Interviewer: The target is a DUF4440 domain-containing protein from Sphingomonadales, possibly one domain of it: MRKRSILAASLATLALAGCMASGPPRIPVERIDRALEGAPGEAQPSKLVATELAFARAAQEDGQWTATRAFAGPGAMIHGPNGAIPALPWLQKQSDPAQAAKWAPREIWMSCDGALAVSSGRFVDPEGLVGTYLTVWQRQGREDYRWVYDSAQPDNPQPPARFRPEAQEGDIVVTALDAVQGNVADCPRGATAPDEKAVAAMTAGRQQATRTSPDGTLAYRWEHRSGANGPERYFTAYWLHEGKWQVAVEEVWAGS

The starting nanobody, numbered sequentially like the target, is: QVQLVESGGGSAQPGGSLRLSCAVSGSGSRPAGMGWFRQAPGKQRELVARISSVNRRTNYADSVKGRFTISRDNGWNTVYLQSNSLKPEDSAVYYCNVGTSVDEDDEEFQYWGQGTQVTVSS

Folding the sequences together gives this model.
């Protein structure tokens, strides 16, 4: 019951990002770039937004799990209520449902070099439940991002149905682009070693897949632990911002 | 740029309760640590309670353990102090404190509210 729903919601968020009604997205790149103007270094959050939109479109056209598998990177993990599991062995056993989830990103945090990014946003699963997702992406080349970690939590309580996002591909895409906040880590000048104490604090934990971007400007960790009311999922991303390591995003999601 | 606005102070009888709130705005990052300090007349400022986003732990002064509870809203940058079983010695100006650096010892990235008075009648 709750385990099956949460697993579905978790895997639905791997198919998160706006959907397009026809063909590859023709979203004006200049609209995305205006929202993200001033991003330093090699990072271009608009490329990740484009990747999420392509992923969501593939879910609609090719099937939820087919698309999720196609966009997965090496060692990708799905972090559900019962723990983190290797995604690809699990996905190969899944048949595509008749309907894919729909989603749109709200915020992106990206390393200065653009090699590592975290996205967070809203989803609607095929059963009509809405919630929040969080995905880690790794660049596999100049513009080829693959996801390596995904977690999602349905709202509890669920909002009234009239306040849930419309499931129209065009409308979702336009709204997401206008509202997406792209955050790029500082690009440090000169060779400055990371603060050893801060790095240790940022990377401590029992279950971790990837810790730090190659340029040392974005890091993340996740944990799965027992809480007072059952299992809890913890995710924290850190970024170099204003010359110091700071928290970019933190989510604590209780099981059930 | 970081702004801290405390509320919820005031007067209480011994054994009473107050709930302090601190709204945080103007930061480009989530706080790494949030807490409450207090200062009574003629005394040094002392820690009351702290919650860290980095290690996800809470710390309390021994004098308030079991009586005070710190909490915060996920993603909204508000920290609360539920102060129960109040005693006259809890009378002080209470200050909200927020650190934005992962290194909590970095004083440059520590921010303080204006303070809110708590008075417990003797």
């Amino acid at each position: 019951m709750r385990k099956r729903s949460i697993l579905a919601a978790s895997l639905a968020t791997l198919a998160l990002a706006g959907c397009m009604a026809s063909g590859p997205p023709r979203i004006p790149v200049e609209r995305i770039d205006r929202a993200l103007e001033g991003a330093p270094g090699e990072a271009q959050p608009s490329k990740l937004v484009a990747t999420e939109l392509a992923f969501a479109r593939a879910a609609q056209e090719d099937g939820q799990w087919t698309a999720t598998r196609a966009f997965a990177g090496p060692g990708a993990m799905i972090h559900g209520p019962n723990g983190a599991i290797p995604a690809l062995p699990w996905l190969q056993k899944q048949s595509d449902p008749a309907q894919a989830a729909k989603w749109a990103p709200r915020e992106i945090w990206m390393s200065c070099d653009g090699a590592l990014a975290v996205s967070s946003g809203r989803f609607v699963d095929p059963e009509g439940l809405v919630g929040t997702y969080l995905t880690v992406w790794q660049r596999q080349g100049r513009e080829d991002y693959r996801w390596v970690y995904d977690s999602a939590q349905p709202d509890n309580p669920q909002p009234p149905a009239r306040f849930r996002p419309e499931a129209q591909e065009g409308d979702i895409v336009v709204t997401a682009l206008d509202a997406v906040q792209g955050n790029v880590a500082d690009c440090p000048r000169g060779a400055t070693a990371p603060d050893e104490k801060a790095v240790a604090a940022m990377t401590a934990g029992r279950q971790q897949a990837t810790r730090t971007s190659p340029d040392g400007t974005l890091a993340y960790r996740w944990e799965h632990r027992s809480g007072a009311n059952g299992p809890e999922r913890y995710f924290t991303a850190y970024w170099l911002h204003e010359g110091k390591w700071q928290v970019a995003v933190e989510e604590v999601w209780a099981g059930s | 740029q970081v702004q801290l606005v405390e509320s919820g102070g005031g007067s209480a009888q011994p054994g009473g309760s107050l709930r302090l709130s601190c709204a945080v705005s103007g930061s480009g990052s989530r706080p790494a640590g949030m807490g409450w300090f207090r200062q009574a007349p003629g005394k040094q400022r002392e820690l009351v309670a702290r919650i860290s986003s980095v290690n996800r732990r809470t710390n309390y002064a021994d004098s308030v353990k079991g009586r005070f509870t710190i909490s915060r809203d996920n993603g909204w940058n508000t920290v609360y102090l539920q102060s129960n079983s109040l005693k006259p010695e809890d009378s002080a100006v209470y200050y909200c404190n927020v650190g934005t650096s992962v290194d909590e010892d970095d004083e440059e990235f520590q921010y303080w509210g204006q303070g809110t008075q708590v008075t417990v009648s003797s």

Designer: Nothing here is measured; all structures and outcomes are computed predictions.

Interviewer: What does Ser29Gly + Asp105Ser do to the binder? Ser29 in CDR1 hydrogen-bonds to target Trp239 and Gln246, and Asp105 in CDR3 forms a salt bridge with target Lys197.

Designer: It brings a large predicted loss, with no reliable binding arrangement. A hydroxyl and a charge disappear together, so either could be responsible.

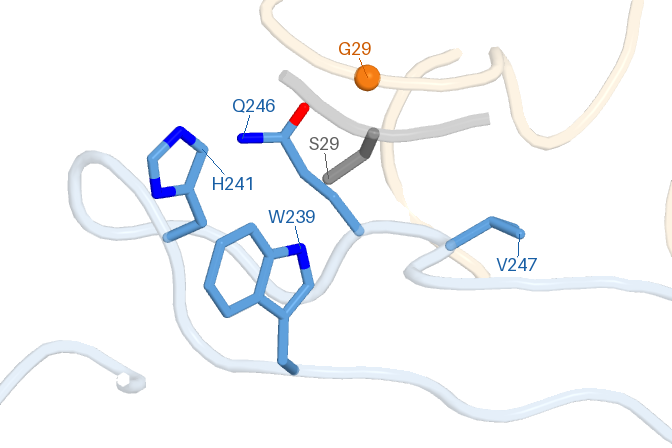
Ser29Gly near target Trp239 and Gln246, with the old side chain gray, the new orange and target residues blue. Only one of the repeated predictions is pictured each time, with dashes for its possible hydrogen bonds; only those that persist from model to model count as bonds in the text.

Interviewer: And Gly33Phe? This CDR1 glycine has no consistent contact with the target.

Designer: That is a predicted gain, and it becomes the reference. Phe33 makes no lasting target contact either, so contacts don't explain it. Replacing a flexible glycine might steady the loop.

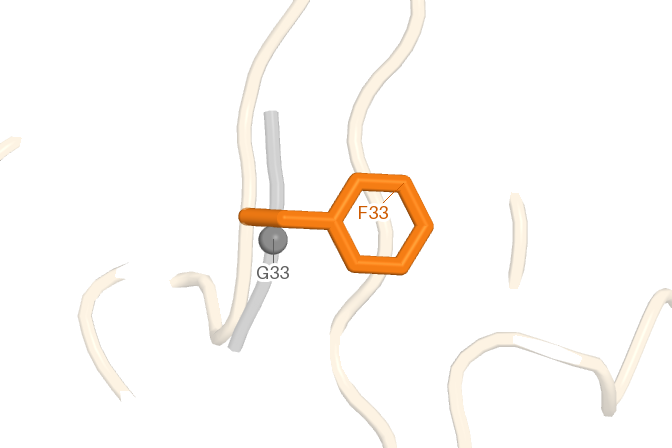
Gly33Phe, with no target residue close enough to draw.

Interviewer: How about Ser53Ile + Asp106Arg? Ser53 in CDR2 grazes target Val247 and Glu250, while Asp106 in CDR3 forms a salt bridge with target Lys244.

Designer: The predicted loss is large, and the complex becomes uncertain. Putting a positive charge beside that lysine is a plausible cause, though it isn't tested alone.

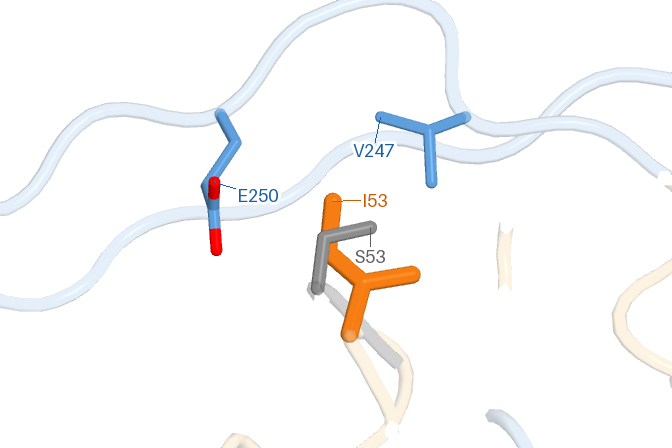
Ser53Ile beside target Val247 and Glu250.

Interviewer: Take Ser29Pro + Val54Leu + Phe109Tyr. Ser29 has its hydrogen bonds, Val54 in CDR2 meets target Ala201 and Arg221, and Phe109 in CDR3 rests against target Glu242 and Lys244.

Designer: Together they give a large predicted loss and no dependable placement. Proline removes the serine hydroxyl and restricts the backbone, but the two larger side chains could also contribute.

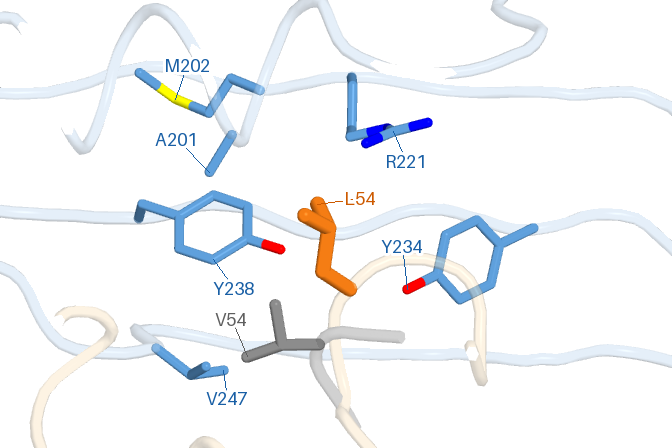
Val54Leu among target Ala201, Met202, Arg221 and Tyr238.

Interviewer: What about Gly28Ile + Phe109Tyr? Gly28 in CDR1 just brushes target Trp239 and His241, and Phe109 sits as before.

Designer: A large predicted loss follows, without a trustworthy complex. A branched residue may strain CDR1, or the added hydroxyl may fit poorly. Tyr109 appears in two losses, but never alone.

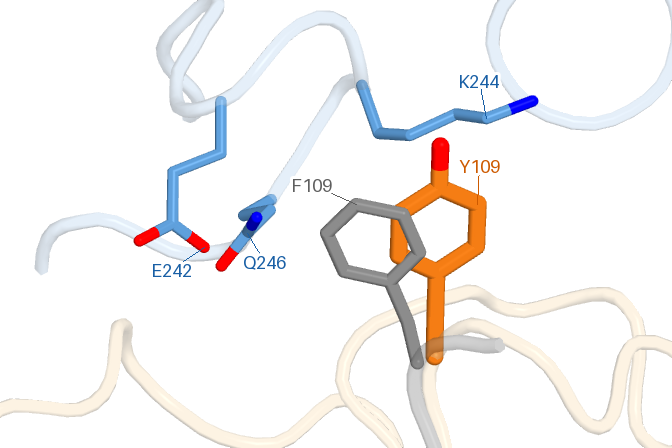
Phe109Tyr overlaid on the earlier design's pose, near target Glu242, Lys244 and Gln246.

Interviewer: And Ser29Gly by itself, at the serine that bonds to target Trp239 and Gln246?

Designer: That alone causes a large predicted loss, leaving the binder's position unresolved. The serine's hydrogen bonds probably anchor CDR1, and glycine also loosens the backbone. This change could account for the first variant, so the importance of Asp105 stays open.

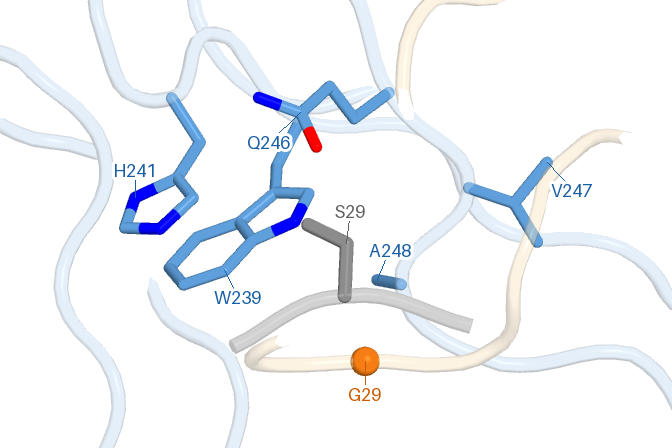
Ser29Gly beside target Trp239, His241 and Gln246.

Interviewer: Consider Ser53Ala + Arg56Lys + Asp103Tyr. Ser53 makes only glancing contact. Arg56 in CDR2 forms salt bridges with target Glu223 and Glu250, lies against Tyr234 and hydrogen-bonds to Thr236. Asp103 in CDR3 pairs with target Lys197.

Designer: The result is a large predicted loss, with no convincing fit. Lysine keeps the charge but lacks arginine's broad, flat end, while tyrosine gives up the charge at 103. Their effects can't be separated.

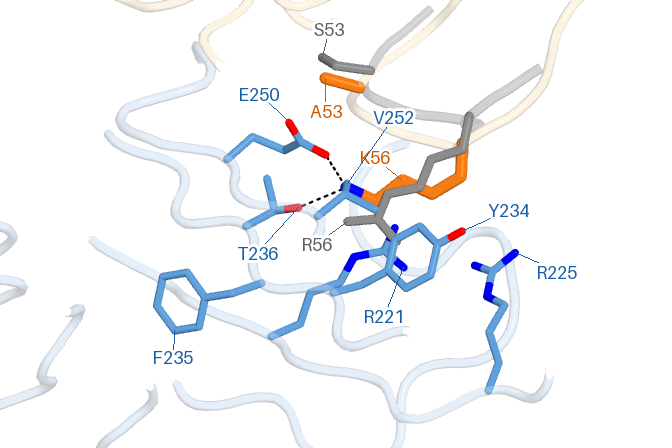
Arg56Lys and Ser53Ala near target Arg221, Tyr234, Thr236 and Glu250.

Interviewer: What happens with Arg30Phe? This CDR1 arginine lies against target Val247, shares a backbone-to-backbone hydrogen bond with it, and also bonds to the backbone of target Glu250.

Designer: It produces a large predicted loss, and the binder finds no definite seat. A rigid ring probably can't reproduce a long, flexible side chain that lies along the strand and donates hydrogen bonds at its tip.

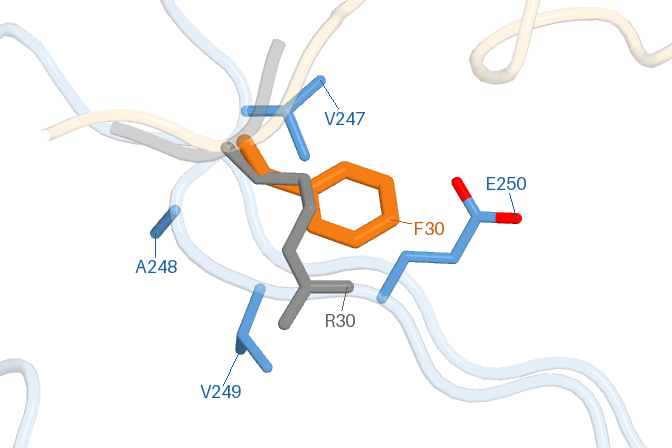
Arg30Phe along target Val247 to Glu250.

Interviewer: And Asn55Asp + Arg57Lys + Thr100Ile? The first two, in CDR2, have no regular target partners. Thr100 in CDR3 skims target Trp245, Gln246 and Val247.

Designer: This set is a predicted gain, and all three enter the reference. Ile100 settles against target Gln246, Asp55 grazes target Arg221, and Lys57 stays free. Better packing may help, though no change is isolated. The gain comes despite losing the salt bridges from binder Arg56 to target Glu250 and binder Asp103 to target Lys197.

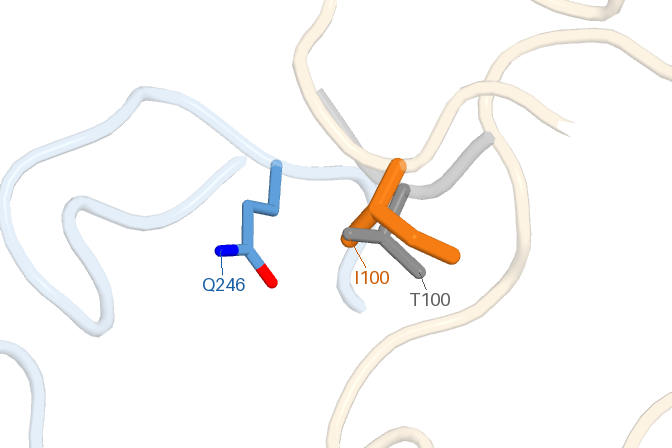
Thr100Ile beside target Gln246.

Interviewer: How does Arg30Trp fare? Arg30 keeps its hydrogen bonds and now lies against both target Val247 and Val249.

Designer: It shows a large predicted loss, with no credible docking. Tryptophan can donate a hydrogen bond, but it is bulky and uncharged. As with phenylalanine, hydrophobic surface seems a poor substitute for arginine's reach and polar tip.

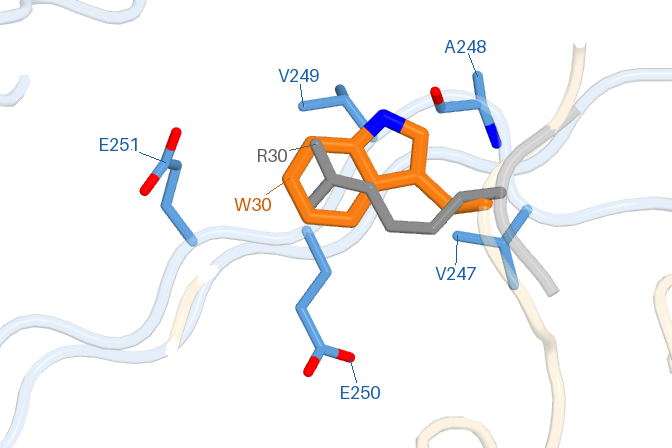
Arg30Trp along target Val247 to Glu251.

Interviewer: What of Gly28Phe + Ser29Glu? Gly28 is still only just touching target Trp239 and His241, and Ser29 bonds to target Trp239 and Gln246.

Designer: The pair gives a large predicted loss and an ill-defined complex. Glutamate may be too long for the serine's bonding geometry, although the neighboring ring could also disturb the loop.

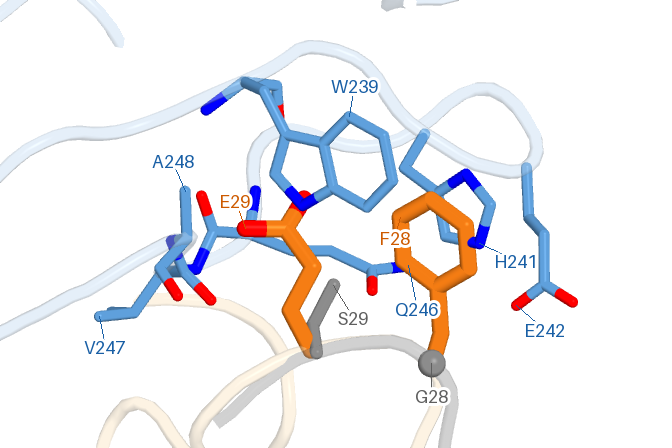
Ser29Glu and Gly28Phe overlaid on the earlier design's pose, near target Trp239, His241 and Gln246.

Interviewer: Then Ser29Phe + Arg30His + Ile100Thr? Ser29 and Arg30 bond to the target strands as before, and Ile100 leans on target Gln246.

Designer: Here the predicted loss is large, although the binder still has a modelled position. Phe29 loses regular contact, and His30 lies along target Val247 to Val249 without arginine's hydrogen bonds. Thr100 bonds to target Gln246, and binder Asp103 regains its salt bridge. Those and some added packing apparently can't offset the missing CDR1 bonds.

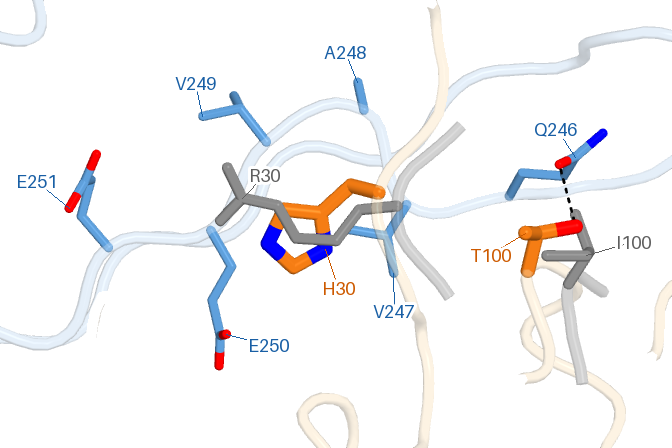
Arg30His and Ile100Thr along target Gln246 to Glu251.

Interviewer: How about Gly28Arg + Ser53Ile? Gly28 brushes target Trp239 and His241, while Ser53 lightly meets target Arg221, Thr236, Tyr238, Val247 and Glu250.

Designer: The prediction is a gain, and both join the reference. Arg28 lies against target Trp239 and hydrogen-bonds to Asn183 and the backbone of Gly182. Ile53 rests on target Glu250. Both turn marginal contacts into firmer ones, so either may contribute. It also points toward Asp106Arg as the trouble in the earlier Ser53Ile variant, though the background differs.

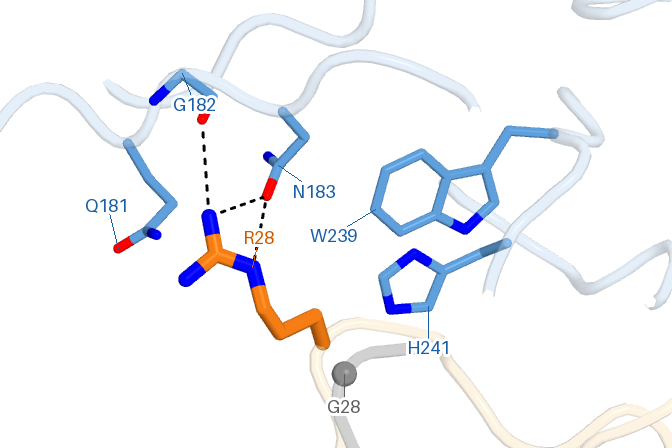
Gly28Arg near target Gly182, Asn183 and Trp239.

Interviewer: And Arg56Tyr? Arg56 now pairs with target Glu223, lies against Tyr234, bonds to Thr236 and sits near the like charge of Arg221.

Designer: The prediction is essentially unchanged, so the reference keeps arginine. Tyr56 retains the contacts with target Tyr234 and Thr236 and adds packing against Glu250 and Val252. That packing, with less charge repulsion, may balance the lost salt bridge.

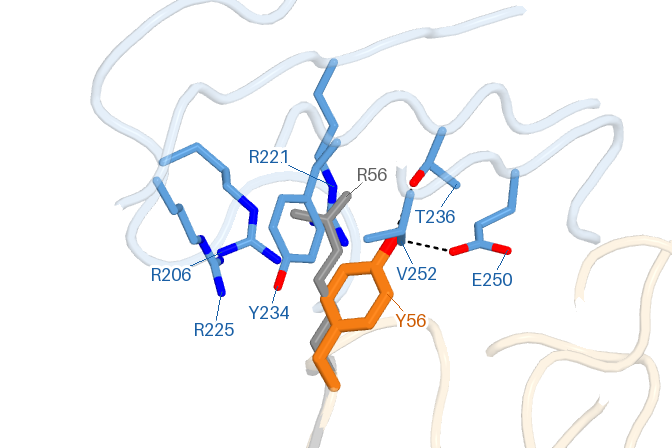
Arg56Tyr among target Arg221, Tyr234, Thr236, Glu250 and Val252.

Interviewer: What does Phe109Lys do, where the ring rests against target Glu242 and Lys244?

Designer: It comes out about level, and Phe109 stays. Lys109 forms a salt bridge with target Glu242 and still lies against Lys244, which gains a salt bridge from binder Glu108. Charge pairing seems able to stand in for the ring.

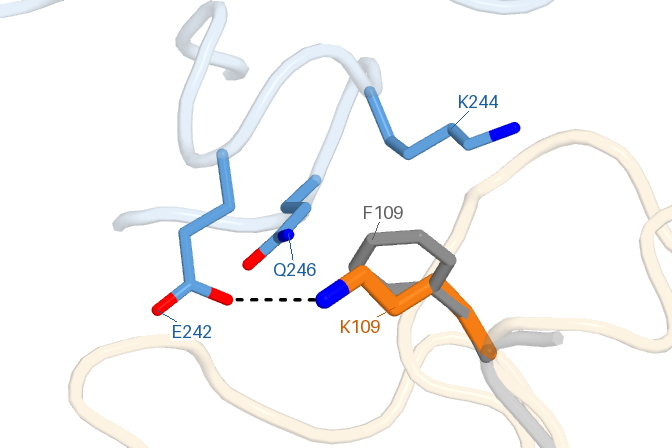
Phe109Lys beside target Glu242, Lys244 and Gln246.

Interviewer: And Arg28Thr + Arg30Tyr + Asp55Tyr? Arg28 reaches target Gly182, Asn183 and Trp239. Arg30 has its strand bonds and now a salt bridge with target Glu251. Asp55 has no consistent partner.

Designer: That combination is a large predicted loss. Thr28 still meets target Trp239, Tyr30 keeps the backbone bond to target Val247 and lies along that strand, and Tyr55 reaches target Ala201. But the polar links from both arginine tips are gone, which probably outweighs the added packing.

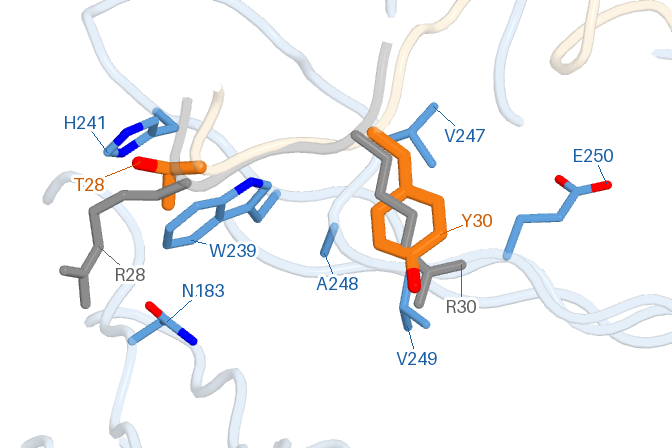
Arg30Tyr and Arg28Thr near target Asn183, Trp239 and Val247 to Glu250.

Interviewer: Which design is best overall?

Designer: The reference carrying Gly28Arg + Gly33Phe + Ser53Ile + Asn55Asp + Arg57Lys + Thr100Ile, a large predicted gain over the start with a confidently modelled interface: QVQLVESGGGSAQPGGSLRLSCAVSGSRSRPAFMGWFRQAPGKQRELVARISIVDRKTNYADSVKGRFTISRDNGWNTVYLQSNSLKPEDSAVYYCNVGISVDEDDEEFQYWGQGTQVTVSS

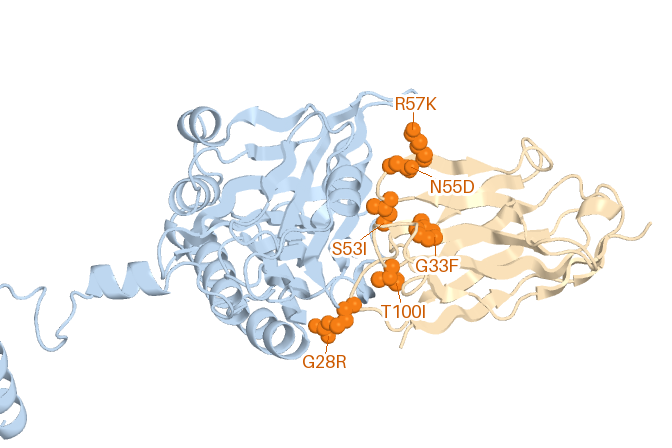
The final complex, with the target pale blue, the binder pale orange and side chains that differ from the start as orange spheres.

Interviewer: What does this target want from a binder?

Designer: The predictions favor a binder that follows the target strand from Lys244 to Glu251, with backbone hydrogen bonds from binder Arg30 to target Val247 and binder Val102 to target Trp245. The clearest preferences are in CDR1: a small hydroxyl side chain at 29 for target Trp239 and Gln246, and arginine at 30 for target Glu250 and Glu251. Every variant replacing either shows a large predicted loss.

Around that core, they favor arginine at 28 reaching target Asn183, and isoleucines at 53 and 100 against target Glu250 and Gln246, though each arrives with other changes. Phenylalanine at 33 helps without a lasting target contact. Binder Val54 and Val102 supply compact hydrophobic surfaces for the target helix at Ala201 and Ala198, and framework Arg72 and Trp76 engage target Glu250. There is latitude at 56, for arginine or tyrosine, and at 109, for phenylalanine or lysine.

Avoid glycine at 29 and aromatic rings at 30. On weaker evidence, avoid stripping or reversing the CDR3 negative charges that face target Lys197 and Lys244.